Designing a minibinder against a THAP4-like beta-barrel domain

The surface this binder covers is a stretch of beta strands and their surrounding loops, where aromatic and other hydrophobic side chains mix with polar and charged ones. It belongs to a THAP4-like heme-binding beta-barrel domain-containing protein from Hymenoptera.

Target sequence: MIRVPLHKALESLAWLEGTWRTENQGSGKYPTIKDFNYYDEISFMSLGQPMFNYTAQSFSNSDLKKPMHRETGFLKVNPGTNQVTLISAHNFGLTTIECGEITDKTINLNSTDITRIKEAKVPHVTQVRREFKLHDNCLEYVFYMATSNTPVLTEHLQAKYTKVSEEK

Starting binder, 74 residues: GDDDLEEEFEELVEEMEEALEEGPDEEEAEEYMELLEDILQRAQDNKDEYLAIRVQAFAAEFLFAFQDMQLAQQ

The binder meets this surface with helix 2, helix 3 and the loop between them. Labels such as F92 always mean target residues, while binder residues are given by position. Each candidate is built on the working design, the best so far, and compared with it. All structures and effects on binding here are computed rather than measured, so they may be mistaken.

1. Q to M at position 70, late in helix 3, is predicted to be strongly deleterious. The glutamine rests against I33, but with methionine the binder has no reliable pose. A hydrophobic side chain would seem to suit an isoleucine neighbor, so the contacts do not explain this result.

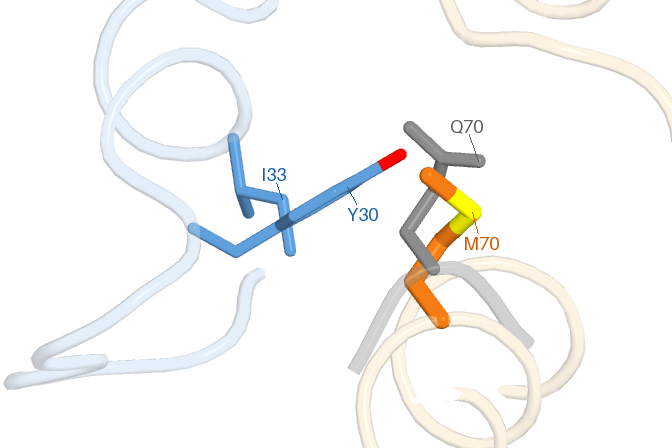
Q to M at position 70 near Y30 and I33, with the old side chain gray, the new one orange and target residues blue. The close-ups each come from a single predicted structure, whose polar contacts are dashed; the description keeps to bonds found in a majority of the models.

2. Q to M at position 44 in helix 2, with A to F at 57 and A to H at 60 in helix 3, is predicted to be beneficial. Methionine settles against N91 and F92, which glutamine only grazes. Phenylalanine reaches beyond L157 to F143 and H156, while histidine hydrogen bonds to D40 and adds T22, L157 and A159. Fuller packing probably outweighs hydrogen bonds lost to Y38 and H156, though no mutation can be credited alone. This becomes the working design.

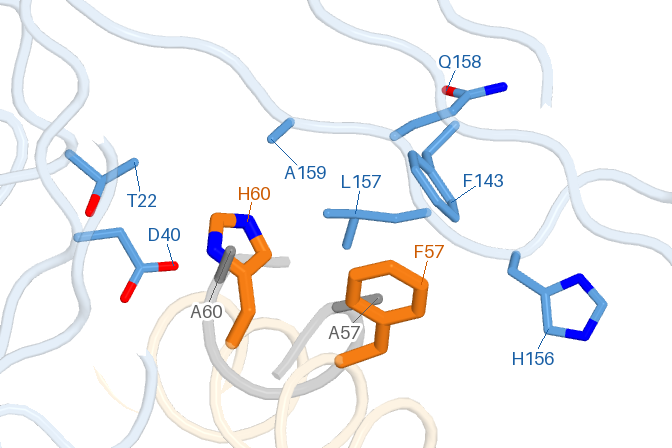
A to H at position 60 and A to F at 57, with T22, D40, F143, H156 and L157.

3. Combining L to F at position 36 in helix 2 with Y to F at 50 and D to Y at 68 in helix 3 is predicted to be deleterious. The new rings at 36 and 68 find no lasting partner, while position 50 keeps P123, M145 and T147 and adds E155. The binder shifts, losing the salt bridge from loop position 47 to E119 and the contact from 49 to R116, which may account for the cost.

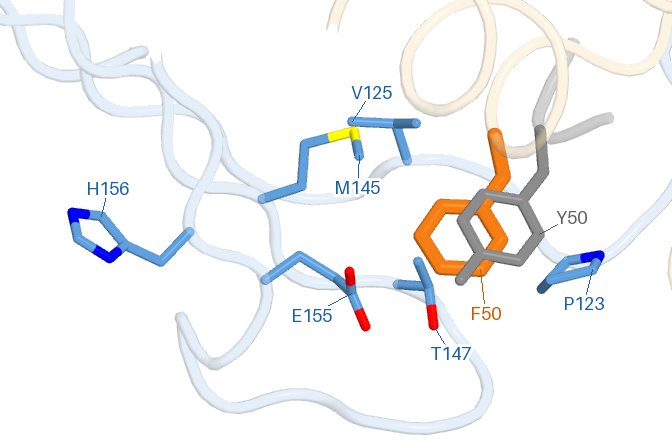
Y to F at position 50, with P123, M145, T147 and E155.

4. L to F at position 40, in helix 2, is predicted to be beneficial. Leucine touches only M68, whereas phenylalanine also reaches H69 and F92. The broader ring likely fits this partly aromatic patch better, even though position 60 loses touch with T22 and A159. The mutation is carried forward.

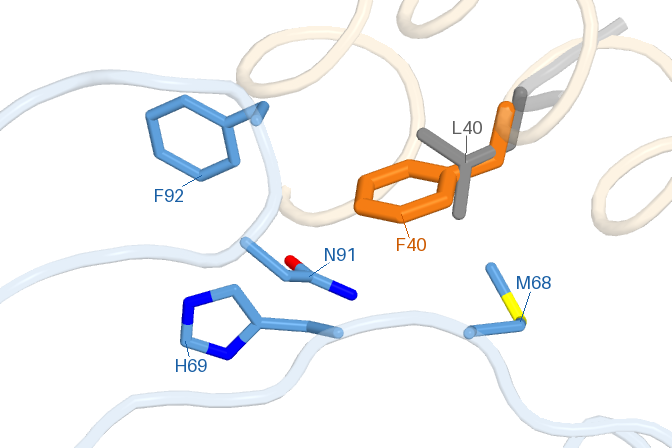
L to F at position 40, with M68, H69, N91 and F92.

5. K to G at loop position 47, plus Y to V at 50 and Q to N at 56 in helix 3, is predicted to be neutral. Glycine gives up I117 and the E119 salt bridge but keeps the backbone hydrogen bond to K121. Valine stays on P123 and T147, and asparagine touches H69 without hydrogen bonding. A new salt bridge from position 54 to E155 may offset these losses. The working design stands.

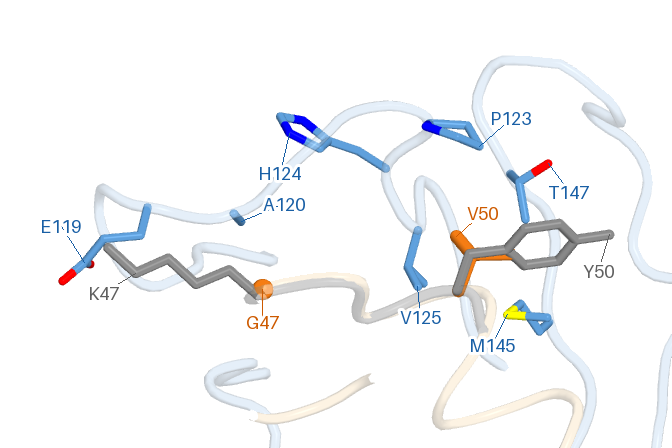
Y to V at position 50 and K to G at 47, with E119, P123, H124 and T147.

6. The predicted effect is neutral for E to D at position 34 in helix 2, with I to F at 53 and Q to F at 56 in helix 3. Aspartate hydrogen bonds to Y38 instead of N61. The ring at 53 extends past F92 and M145 to H90, L94, V125 and F143, while that at 56 adds S58 and F59 but loses the H69 hydrogen bond. Extra packing brings no net gain, and none of these is kept.

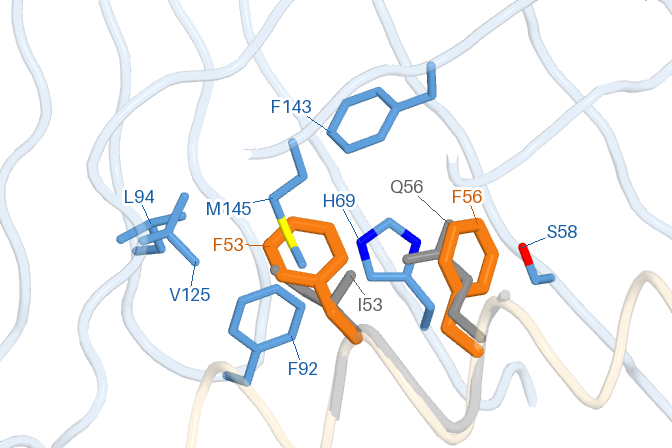
I to F at position 53 and Q to F at 56, with S58, H69, F92, L94 and F143.

7. M to F at position 33, in helix 2, is predicted to be neutral. Methionine lies against F36 and Y38, while phenylalanine contacts S60 instead. Those aromatic contacts appear dispensable at this position, and methionine stays.

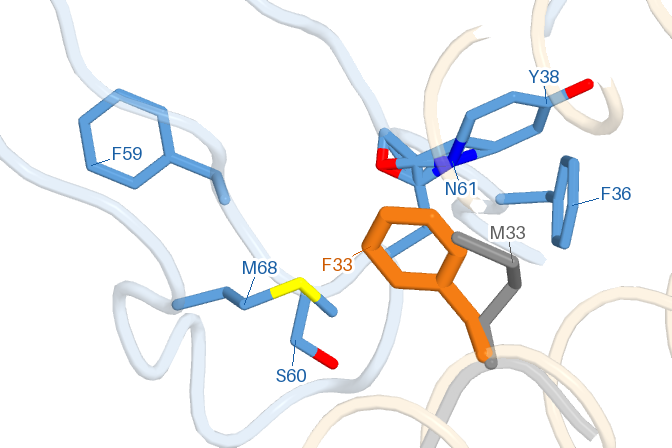
M to F at position 33, with F36, Y38, F59 and S60.

8. Together in helix 3, Y to H at position 50, Q to L at 56 and Q to H at 67 are predicted to be strongly deleterious. The binder moves: position 50 loses its patch around P123, 56 leaves H69 for F74, I87, S88 and A89, and 67 trades N24 for L47. Leucine cannot hydrogen bond to H69, but the neutral candidates 5 and 6 also lack that bond, so its loss alone is an unlikely explanation.

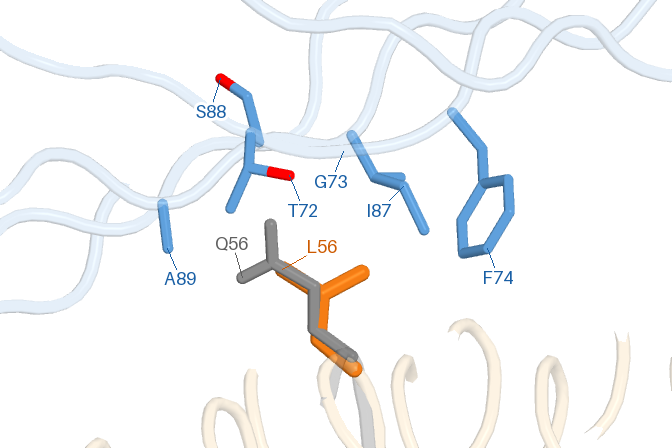
Q to L at position 56, with the old binder laid onto the new pose beside F74, I87, S88 and A89.

9. For E to A at position 37, in helix 2, the prediction is neutral. Glutamate touches S60, K66 and M68, and alanine retains only M68. The long acidic side chain seems to contribute little overall, and the working design is unchanged.

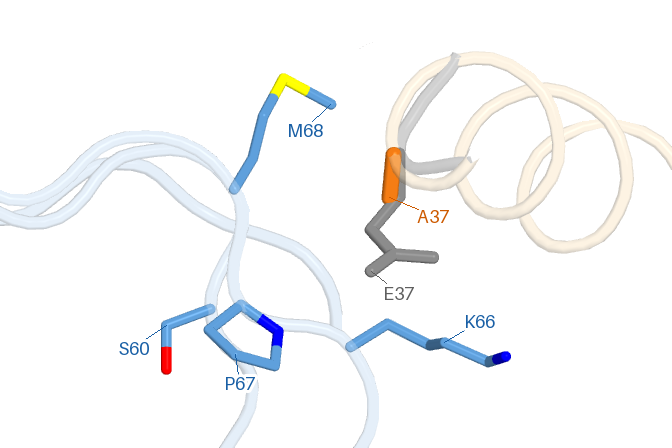
E to A at position 37, with S60, K66, P67 and M68.

10. Q to A at position 67, in helix 3, is predicted to be neutral. Both residues contact N24, suggesting that the glutamine amide is unnecessary there. The mutation is not adopted.

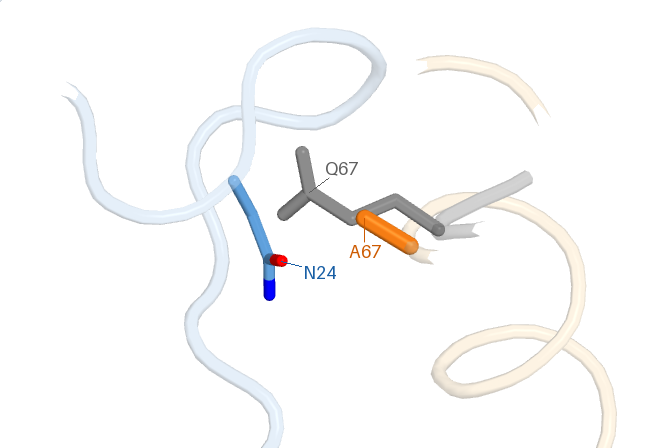
Q to A at position 67, beside N24.

11. Y to Q at position 50, I to V at 53 and L to F at 63, all in helix 3, are jointly predicted to be neutral. Glutamine loses M145 and hydrogen bonds to T147 rather than E155. Valine retains F92 and M145, and phenylalanine keeps F36 and Y38 while exchanging N24 for T22. The main patches stay covered, which may explain the tolerance. The working design remains.

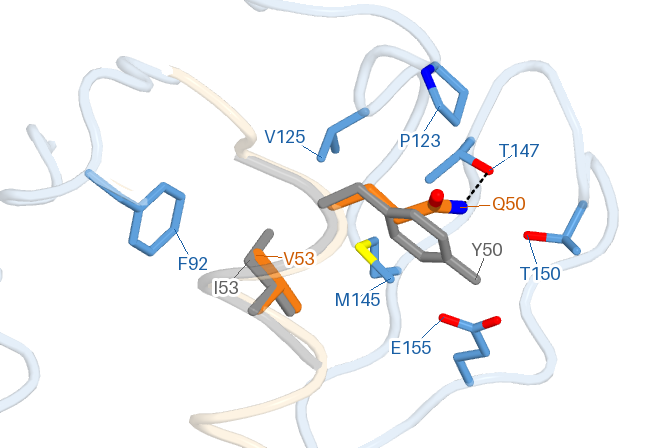
Y to Q at position 50 and I to V at 53, with F92, P123, M145 and T147.

12. E to D at position 34 in helix 2, alongside H to A at 60 and F to L at 62 in helix 3, is predicted to be deleterious. Aspartate swaps the N61 hydrogen bond for a salt bridge to K66, and leucine gains F36 where phenylalanine has no stable contact. Alanine keeps L157 but loses D40 entirely. That lost polar pairing is a plausible cause, though it is not tested alone.

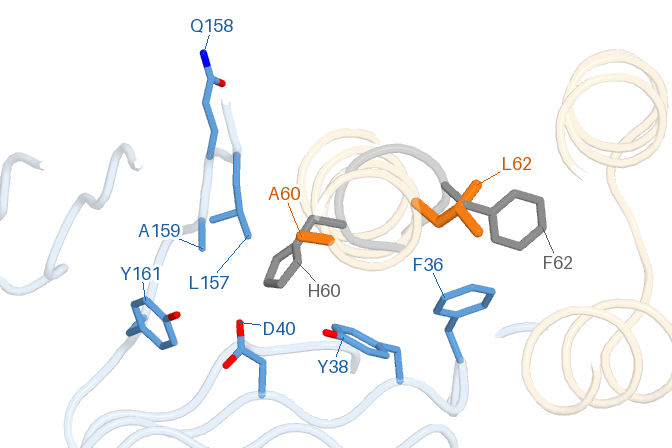
H to A at position 60 and F to L at 62, with F36, Y38, D40 and L157.

13. E to A at position 37 in helix 2, with R to H at 54 and F to Q at 64 in helix 3, is predicted to be beneficial. Alanine only brushes K66, P67 and M68, position 54 stays marginal near M145, and glutamine gives up phenylalanine's contacts with Q158 and A159. These contacts do not explain the gain, although elsewhere position 30 picks up Y38, 33 picks up F59 and 40 picks up N91. Since the alanine alone is neutral in candidate 9, the other mutations or the combination probably matter. All three enter the working design.

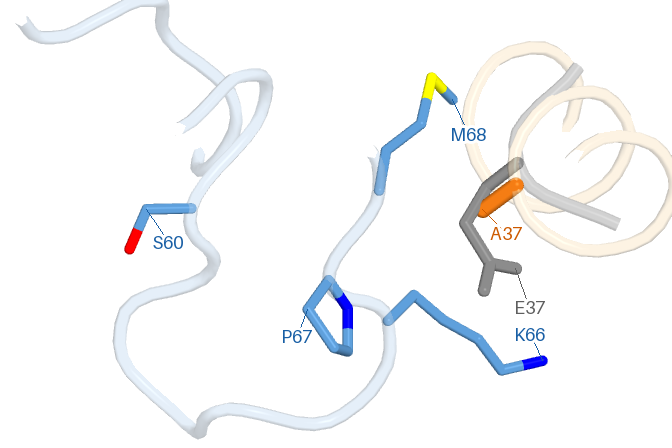
E to A at position 37, with S60, K66, P67 and M68.

14. On its own, E to D at position 34 in helix 2 is predicted to be neutral. Contact with K66 gives way to a hydrogen bond with Y38, apparently an even trade between two acidic side chains. Glutamate is retained.

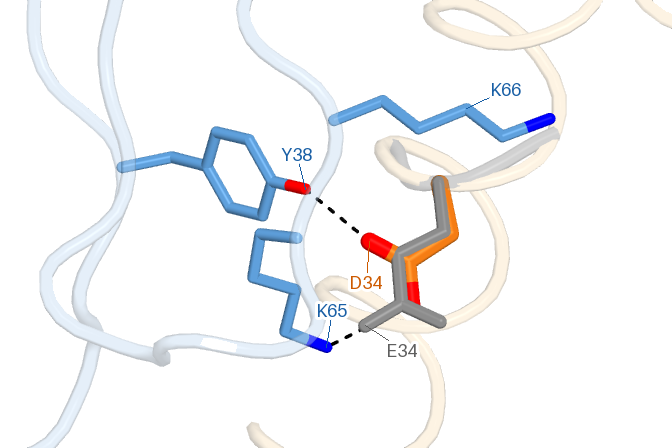
E to D at position 34, with Y38, K65 and K66.

15. A strongly deleterious effect is predicted for N to V at position 46 in helix 2, D to Q at 48 in the loop and A to L at 52 in helix 3. Position 46 gains a backbone hydrogen bond to K121, but 48 loses its negative charge and most of its contact with that lysine. Leucine, like alanine, sits against F92. Crowding there or weaker attraction to K121 could contribute, though the contacts change little for so large an effect.

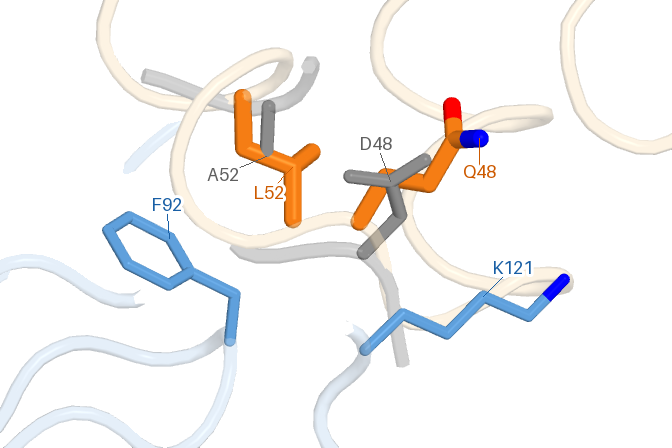
A to L at position 52 and D to Q at 48, with F92 and K121.

16. E to V at position 30 in helix 2, with E to M at 49 and F to E at 66 in helix 3, is predicted to be deleterious. Valine keeps F36 but loses Y38, and position 66 moves from F36 to I33. Methionine still touches F92 and R116, but cannot replace glutamate's salt bridge to R116 or its hydrogen bond to the V125 backbone. Losing those likely contributes.

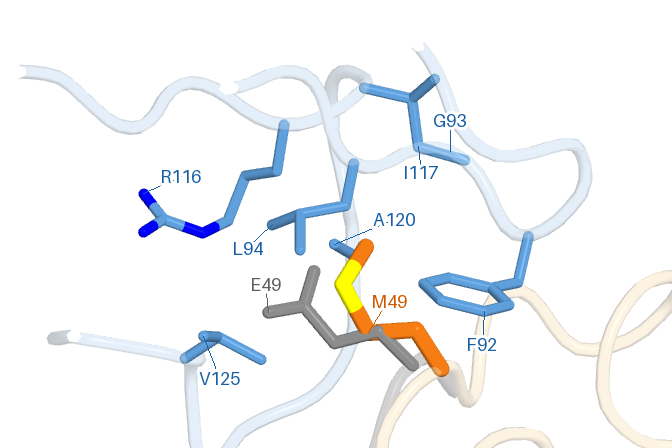
E to M at position 49, with F92, L94, R116 and V125.

17. E to L at position 34 and M to Y at 44 in helix 2, plus E to R at 49 in helix 3, are predicted to be strongly deleterious. No dependable pose emerges to compare with the old contacts. Arginine would put positive charge where glutamate pairs with R116, tyrosine might crowd N91 and F92, and leucine removes an acid beside K66. Their separate effects are unknown.

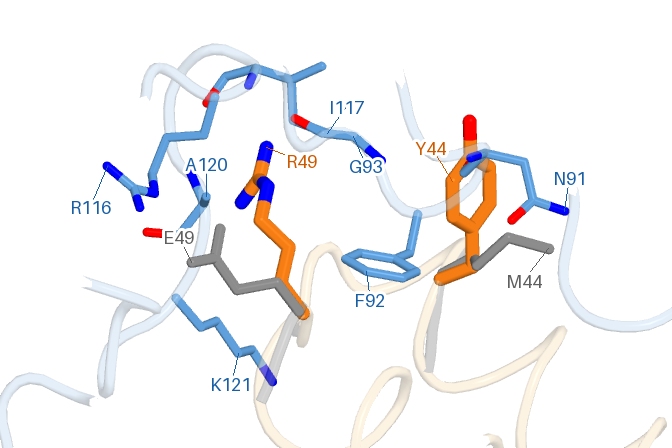
E to R at position 49 and M to Y at 44, laid onto the earlier design's pose near N91, F92 and R116.

The best design overall is candidate 13, which carries the mutations from candidates 2 and 4 as well as its own. It is predicted to be a large improvement on the start, with a confidently modelled interface.

Final sequence: GDDDLEEEFEELVEEMEEALEEGPDEEEAEEYMELLADIFQRAMDNKDEYLAIHVQFFAHEFLQAFQDMQLAQQ

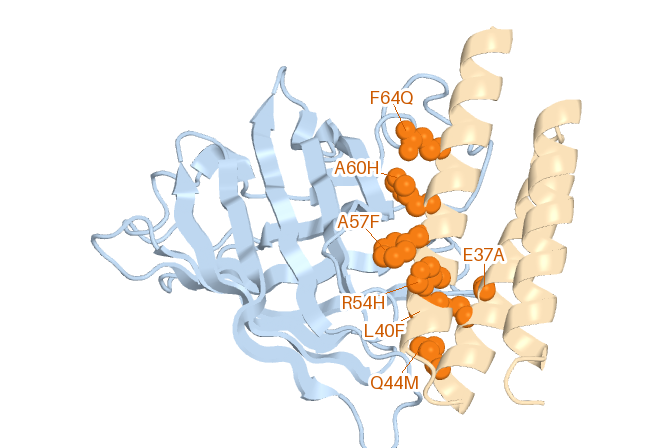
The whole final complex, with the target pale blue, the binder pale orange and side chains that differ from the start as orange spheres.

For this target, the predictions favor hydrophobic packing around F92 and the neighboring strands. Phenylalanine at position 40, against M68, H69 and F92, has the most direct support. Methionine at 44, phenylalanine at 57 and histidine at 60 help as a group, with the histidine ultimately hydrogen bonding to the Q158 backbone rather than D40. Medium or large hydrophobic side chains suit position 53, on F92 and M145, and position 63, on F36 and Y38.

The predictions also favor glutamate at 49 facing R116 and, less certainly, aspartate at 48 beside K121 and alanine at 52, although all are changed only in combinations. Positions 33, 37 and 67 tolerate some substitutions, and 34 accepts either acid. They argue against methionine at 70, against removing or reversing the charge at 49, and against adding bulky rings where there is no target surface to meet them.